Swapping residues in a nanobody against RsfS

The target is ribosomal silencing factor RsfS from the SAR202 cluster: MLTPVEKGHKLVDIASDLQAEDIVLLDIRDLSAFADYFVILTTTTSRQARALREDMVKKFKDVGVPLSHGEGASDSGWQLLDFGDVVVHLFGEADREFYSLEELWSRAHEVVRVQ

The starting nanobody, numbered sequentially like the target, is: QVQLVESGGGSVQAGGSLRLSCAASGQTSSIYVMGWFRQAPGKEREGVAALYRDSGSTYYADSVKGRFTVSLDNAKNTVYLQMNSLKPEDTALYYCAAAKVYFGGSGRLSFYHYWGQGTQVTVSA

Predicted complex (target, then binder):
């Protein structure tokens, strides 16, 4: 059984394996009652974003952690995948800096960052 | 339901100035960021400037830093982009954008983003 932080690290590994950029795992437990971690990452193409969404959903379903809900199309520049304890945010390059979730949750602890 | 309406676009010569406006209406209370993207023909969309309501912090693309200023009138829910020292490469369709975040009744975290229709800025040499 994966702990919340282990789920976060697994998502970082999946994203890194599929060549996502600037992957960050944020600990938001002090800031949110309902989710423990954010994984925030940048994709450069809609194909990559689609592949990431599909791989994360499949691999987590295979270990008993189904997607709770998702938002955004793969070509929209911002997608959200809610796995309960951990929420993944997939941004296009232009959207990552503009929407700046790291600014919104600036008090969160950065657990890991993969270039 | 948030609607964004841009205005203020037009044609100017290089070195000139323009001020874009974007009025937000509807359910605006949870908007945390407002700002501007632009897209020139044949190019990828890029972020230009953003203002984060809670902190008052701003973001500017490197290509506009020092020339453009984003500001917000909270009473009117209107974000502005003051564009000075305009260059031909600033020619683009400028889109207002906003996002909001909220926790639902079950604690579900939701993010929504909104776009305006765009306003054209043309800078001639």
């Amino acid at each position: 059984m994966l702990t919340p932080v282990e789920k976060g690290h697994k998502l970082v590994d999946i994203a890194s394996d599929l060549q996502a950029e600037d992957i960050v795992l944020l600990d938001i437990r002090d800031l949110s009652a309902f989710a423990d971690y954010f994984v925030i990452l940048t994709t450069t193409t809609s194909r990559q974003a689609r592949a990431l969404r599909e791989d994360m959903v499949k691999k987590f379903k295979d270990v008993g952690v189904p997607l709770s809900h998702g938002e955004g199309a793969s070509d929209s520049g911002w997608q959200l995948l809610d796995f309960g304890d951990v929420v993944v945010h997939l941004f296009g390059e232009a959207d990552r800096e503009f929407y700046s979730l790291e600014e919104l949750w600036s008090r969160a602890h950065e657990v890991v960052r993969v270039q | 339901q948030v609607q964004l309406v841009e205005s203020g676009g037009g044609s100017v010569q290089a070195g000139g100035s323009l001020r874009l406006s974007c009025a937000a209406s509807g359910q605006t209370s949870s908007i945390y960021v407002m700002g501007w993207f632009r897209q020139a023909p044949g190019k990828e969309r890029e972020g230009v400037a953003a203002l984060y309501r809670d902190s008052g912090s701003t973001y500017y693309a490197d290509s506009v830093k020092g020339r453009f200023t984003v500001s917000l009138d909270n009473a009117k829910n209107t974000v502005y982009l003051q564009m000075n020292s305009l260059k031909p490469e600033d020619t683009a369709l400028y889109y207002c954008a906003a996002a909001k975040v909220y926790f639902g009744g079950s604690g579900r975290l939701s993010f929504y983003h909104y776009w305006g229709q765009g306003t054209q800025v043309t800078v001639s040499a």

All structures and binding effects here are computed, and would need confirming by experiment.

Q: With S57I and Y59L, would the starting binder be predicted to hold the target more firmly?

A: No, far less firmly. Binder S57 in CDR2 hydrogen-bonds to target E103, and binder Y59 rests against target E97. The mutant cannot be placed with confidence. Hydrocarbon side chains may suit this acidic patch poorly, but neither swap is tested alone.

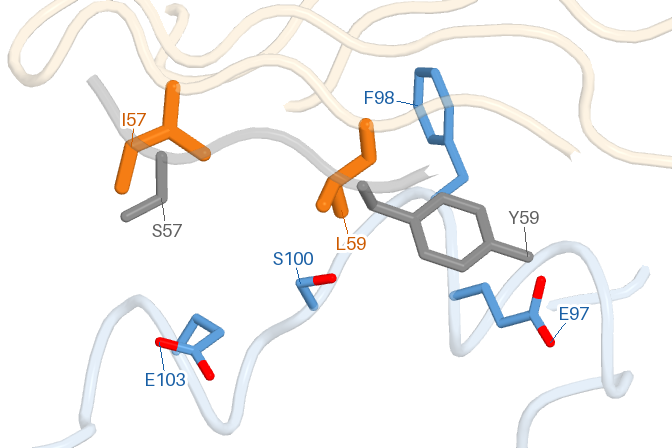
Binder swaps S57I and Y59L near target E97, F98 and E103, with old side chains gray, new ones orange and target residues blue. Here and below, any dashes link polar atoms that lie close in one sampled model; the text goes by what most predictions agree on, which may be fewer bonds.

Q: Is the mutant with Y32W, A97F and A98M a predicted gain or loss for binding?

A: Seemingly a large loss. In the starting binder, Y32 hydrogen-bonds to the backbone of target Y99 and touches target L104. Binder A97 meets target F98, while binder A98 grazes target Y99. No reliable pose emerges for the mutant. Every swap adds bulk, so crowding is plausible.

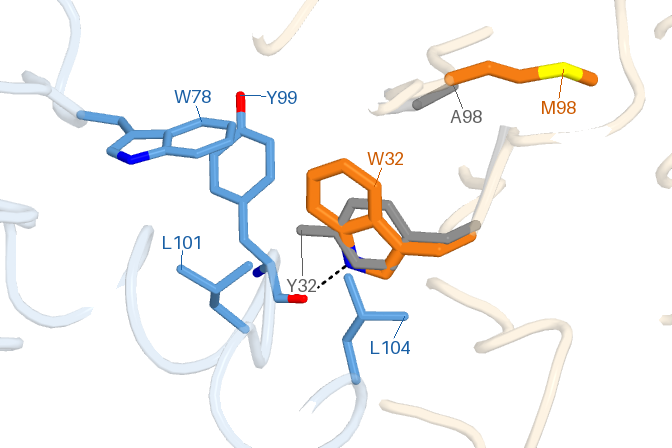
Binder swaps Y32W and A98M near target W78, Y99 and L104.

Q: What impact do S57A, Y59F and R108Y have on computed binding strength?

A: It decreases sharply. The swaps remove the hydroxyl that bonds to target E103, the hydroxyl of the ring beside target E97, and the arginine that bonds to target H69. Lost polar contacts may matter, though the mutant's placement is too uncertain to tell.

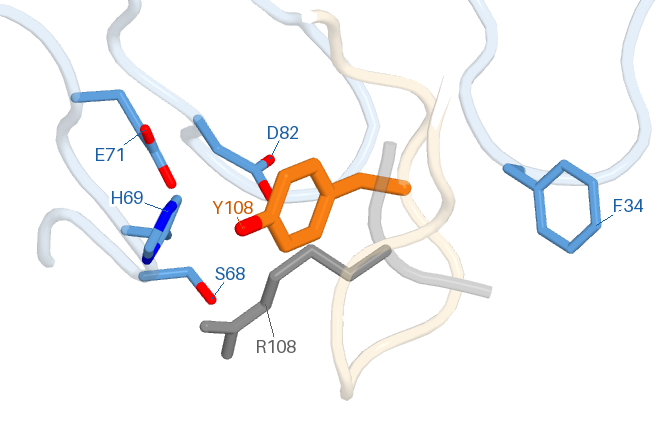
Binder swap R108Y near target H69, E71 and D82.

Q: Would A50W, S57K and G107V give a firmer predicted hold?

A: No, a far weaker one, with no dependable pose. Binder A50 sits against target F98, binder S57 bonds to target E103, and binder G107 brushes target F34. Tryptophan may not fit where a methyl group does, but this mutant cannot separate the swaps.

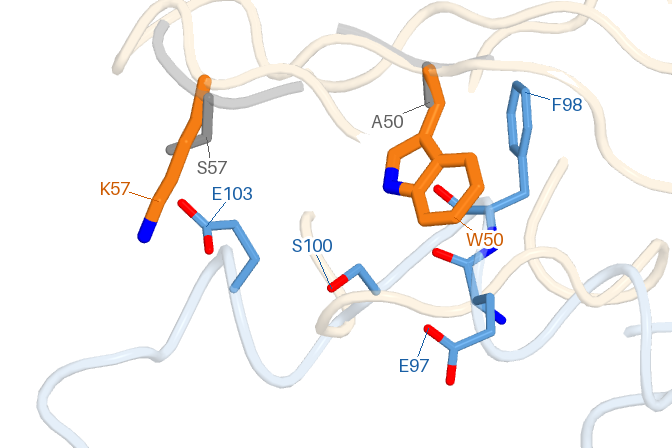
Binder swaps S57K and A50W, laid onto the earlier pose, near target F98 and E103.

Q: Is S57K alone a gain or a loss for modelled binding?

A: Seemingly neither. Lysine lies along target E103 and replaces serine's hydrogen bond with a salt bridge. The cost of desolvating and ordering a long, charged side chain may offset the attraction. The starting design remains the current lead.

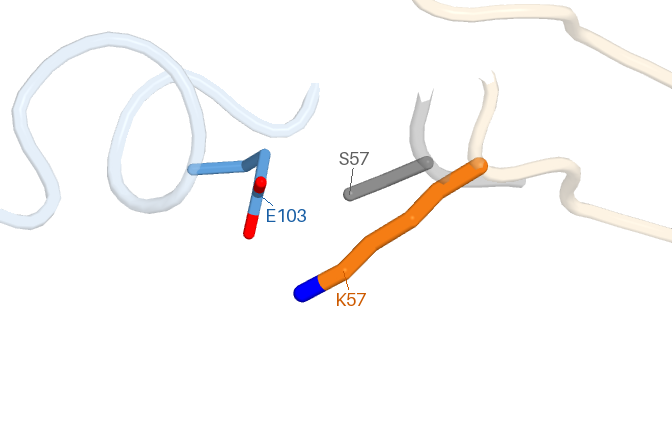
Binder swap S57K beside target E103.

Q: How do S57Y and G107D affect predicted binding strength?

A: It decreases. A bulky ring replaces the serine bonded to target E103, and a charge appears near hydrophobic target F34. Either could be unfavorable, but there is no trustworthy pose to show new contacts.

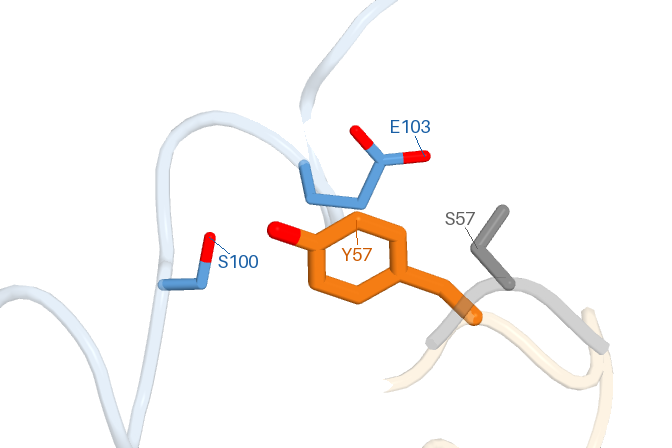
Binder swap S57Y near target S100 and E103.

Q: With Y52H, F103M and L109M, would the binder be expected to hold on more firmly?

A: Yes, more firmly, and this mutant becomes the current lead. Binder Y52 hydrogen-bonds to the backbone of target E97 and F98; histidine keeps the latter bond and nestles against target Y99 and S100. In CDR3, M103 still meets target F34, while M109 keeps target F38 and also reaches target W105. Binder V33 loses touch with target F98. Flexible methionines may fit these aromatic surfaces better, though the credit belongs to the swaps as a group.

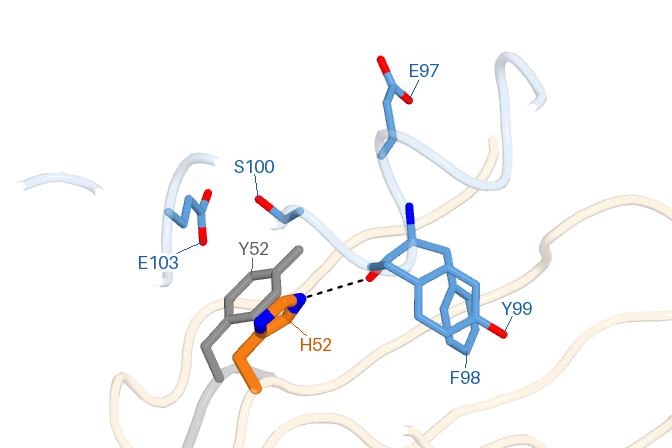
Binder swap Y52H near target E97, F98, Y99 and S100.

Q: Do Y32R, Y59L and M103G amount to a predicted gain or loss?

A: Seemingly a heavy loss. In the current lead, Y32 contacts target Y99 and L104, Y59 lies against target E97 and F98, and M103 meets target F34. The mutant has no convincing pose, perhaps because so much aromatic and hydrophobic surface disappears at once.

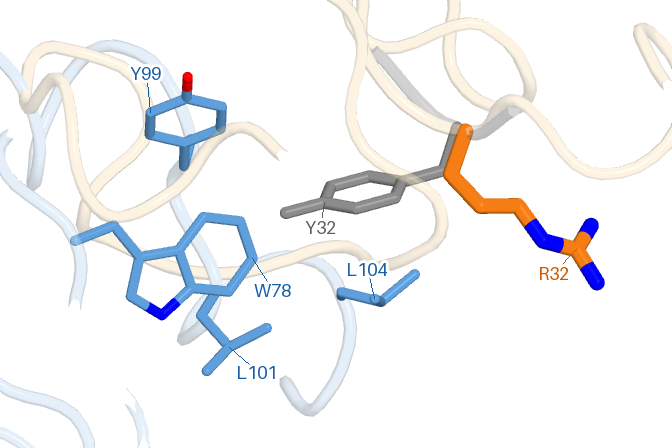
Binder swap Y32R, laid onto the earlier pose, near target W78, Y99 and L104.

Q: What does H113W do to computed binding strength?

A: It is essentially unaffected, so the swap is not kept. Binder H113 touches target W78, and tryptophan also reaches target E71 and Y99. Binder R108 gains a salt bridge to target D82 but stops leaning on target H69, and binder A99 leaves target W78. The gains and losses may cancel.

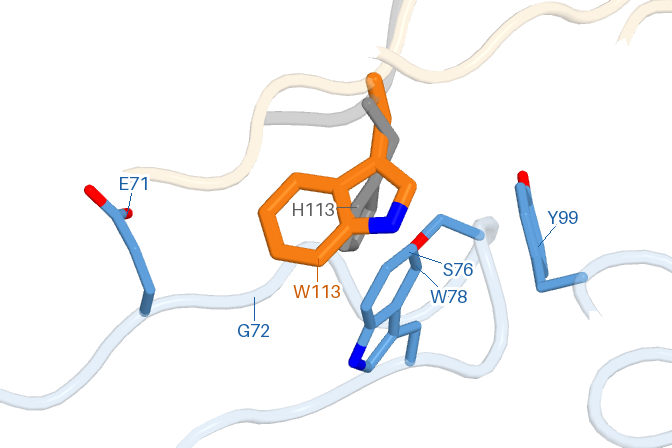
Binder swap H113W near target E71, W78 and Y99.

Q: Would A50W alone make the modelled hold firmer?

A: No, far weaker. Alanine's methyl group lies against target F98, and with tryptophan there the binder cannot be reliably positioned. Since this swap stands alone, it suggests there is little spare room at binder position 50.

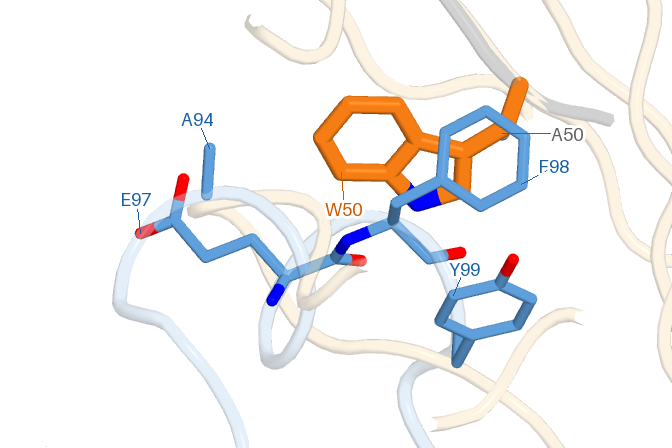
Binder swap A50W, laid onto the earlier pose, near target A94, E97 and F98.

Q: Is G105S with H113A a gain or a loss for predicted binding?

A: Seemingly a gain, and both swaps join the current lead. Binder position 105 has no lasting target contact before or after, while position 113 trades target W78 for target Y99. Binder M109 gains a backbone hydrogen bond to target H69 and binder F111 settles against target E71, although some other contacts lapse. CDR3 may be seating itself better, through either swap or both.

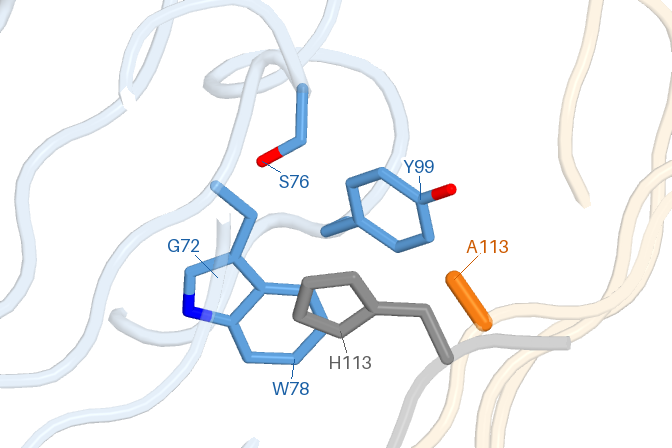
Binder swap H113A near target W78 and Y99.

Q: What is the impact of G35K, S57D and F111L on modelled binding strength?

A: It falls steeply. Binder G35 only skims target F98, whereas lysine hydrogen-bonds to target E97, F98 and S100. However, the binder shifts, and its R45 loses the salt bridge to target D95. Binder D57 puts negative charge beside target E103, and L111 keeps target W78 but gives up target E71 and L80 for other neighbors. Repulsion and displacement probably outweigh the new bonds.

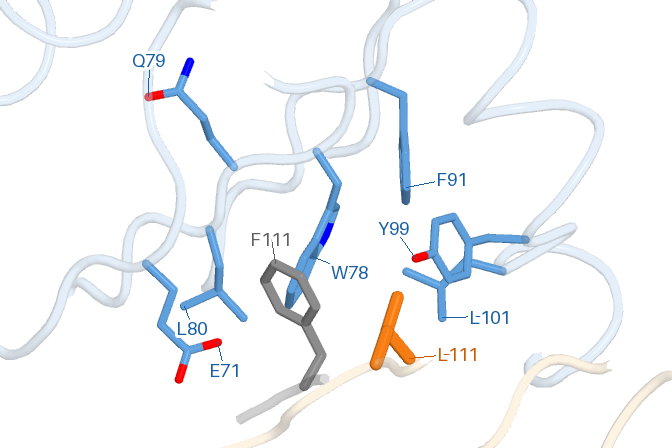
Binder swap F111L near target E71, W78, L80 and F91.

Q: With S106G, would the predicted hold be firmer?

A: No, less firm. Neither residue keeps steady contact with the target, so direct contacts do not explain this. Binder M109 loses its backbone bond to target H69, though other contacts appear. Glycine may loosen the loop.

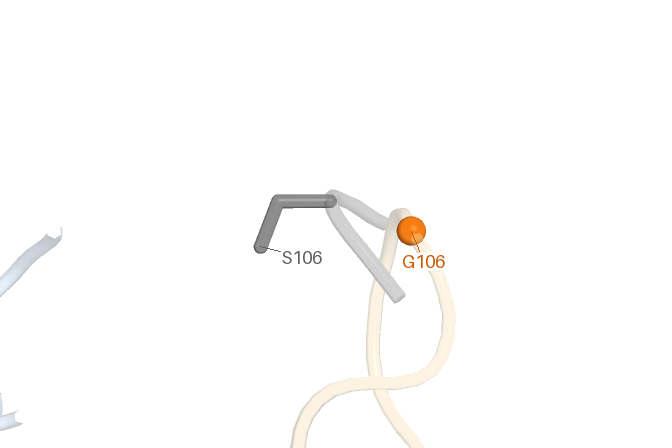
Binder swap S106G, with no target residue near enough to draw.

Q: Are F111L and A113P together a computed gain or loss?

A: Seemingly a large loss. Leucine keeps target W78 and finds target H89 and L101, but loses target L80 and the backbone bond to target E71. Proline touches target W78 instead of Y99, and binder M109 loses its bond to target H69. Both mutants containing F111L fare badly, hinting that the ring matters, though rigid proline could also distort the loop.

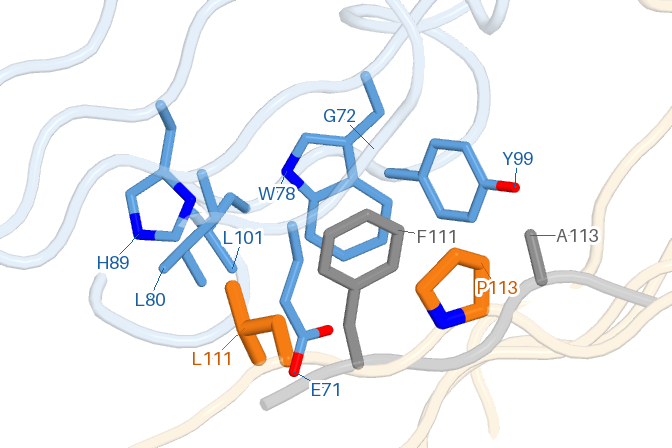
Binder swaps F111L and A113P near target E71, W78, L80 and Y99.

Q: How does Y112N affect predicted binding strength?

A: It increases, and the swap enters the current lead. Neither tyrosine nor asparagine makes a persistent target contact here. Elsewhere, binder M103 gains target A33 and binder M109 gains target L80, so the benefit may come indirectly, through the shape of CDR3.

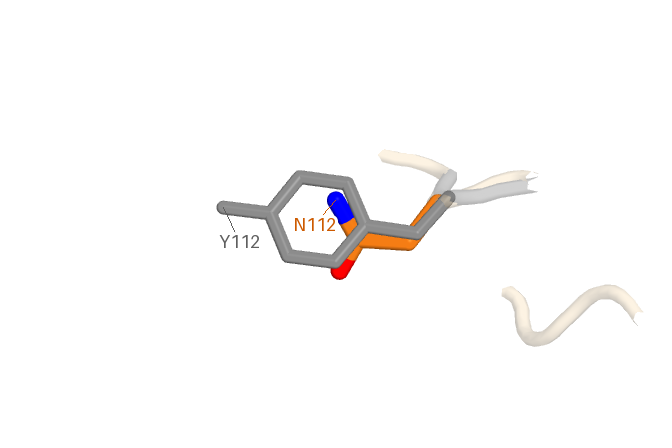
Binder swap Y112N, with no target residue near enough to draw.

Q: Would A50F be expected to give a firmer hold?

A: No, a weaker one. Phenylalanine touches target A94 and E97 as well as F98, but the binder moves: its H52 leaves target E103 and its Y59 leaves target F98. As with tryptophan, the ring seems too large for the site.

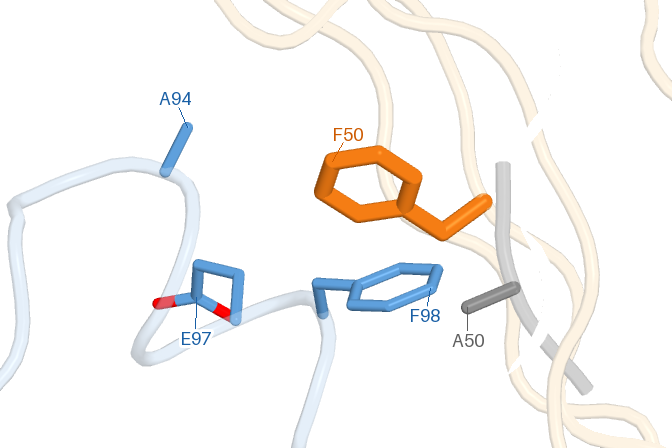
Binder swap A50F near target A94, E97 and F98.

Q: Is Y32T with A50P a gain or a loss for predicted binding?

A: Seemingly a large loss. Binder Y32 lies against target W78 and L104 and bonds to the backbone of target Y99; the shorter threonine keeps none of this. Proline still meets target F98, but binder H52 slips away from target S100 and E103. Losing the tyrosine is a likely cause, although proline may also disturb CDR2.

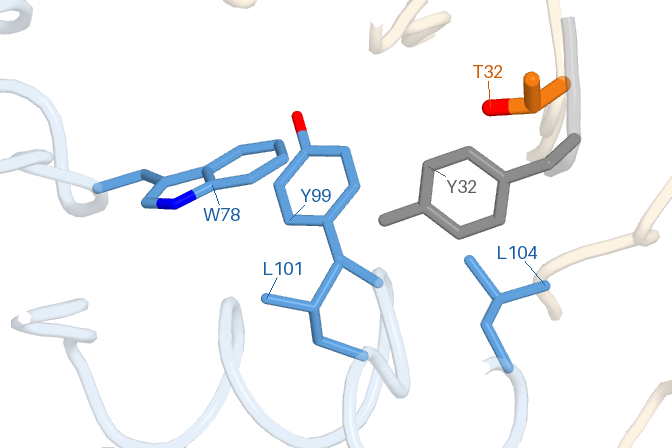
Binder swap Y32T near target W78, Y99 and L104.

The best design overall carries Y52H, F103M, G105S, L109M, Y112N and H113A, and is predicted to bind far better than the start, with a confidently modelled interface: QVQLVESGGGSVQAGGSLRLSCAASGQTSSIYVMGWFRQAPGKEREGVAALHRDSGSTYYADSVKGRFTVSLDNAKNTVYLQMNSLKPEDTALYYCAAAKVYMGSSGRMSFNAYWGQGTQVTVSA

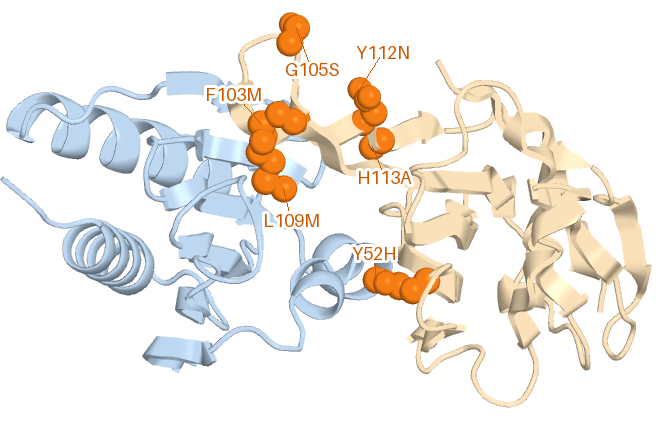
The final complex, with the target pale blue, the binder pale orange and the side chains that differ from the start as orange spheres.

The predictions favor a binder that receives target F98 with small side chains, alanine at positions 50 and 97, and keeps tyrosines nearby at 32 and 59. They favor polar partners for the target's acids: binder S55 and S57 for E103, binder R45 for D95, binder R108 for D82 and binder S110 for E71. Histidine serves at binder position 52, and lysine is tolerated at 57.

In CDR3, the favored design places F111 against target W78 and L80, and methionines at 103 and 109 on the hydrophobic surface around target F34 and F38, supported by backbone bonds to target H69 and E71. Residues without steady contacts matter too, with serine preferred over glycine at 106 and asparagine over tyrosine at 112. The clearest thing to avoid is bulk at binder position 50. Mutants with several swaps also argue, less directly, against replacing binder Y32, Y59 or F111, or placing negative charge beside target E103.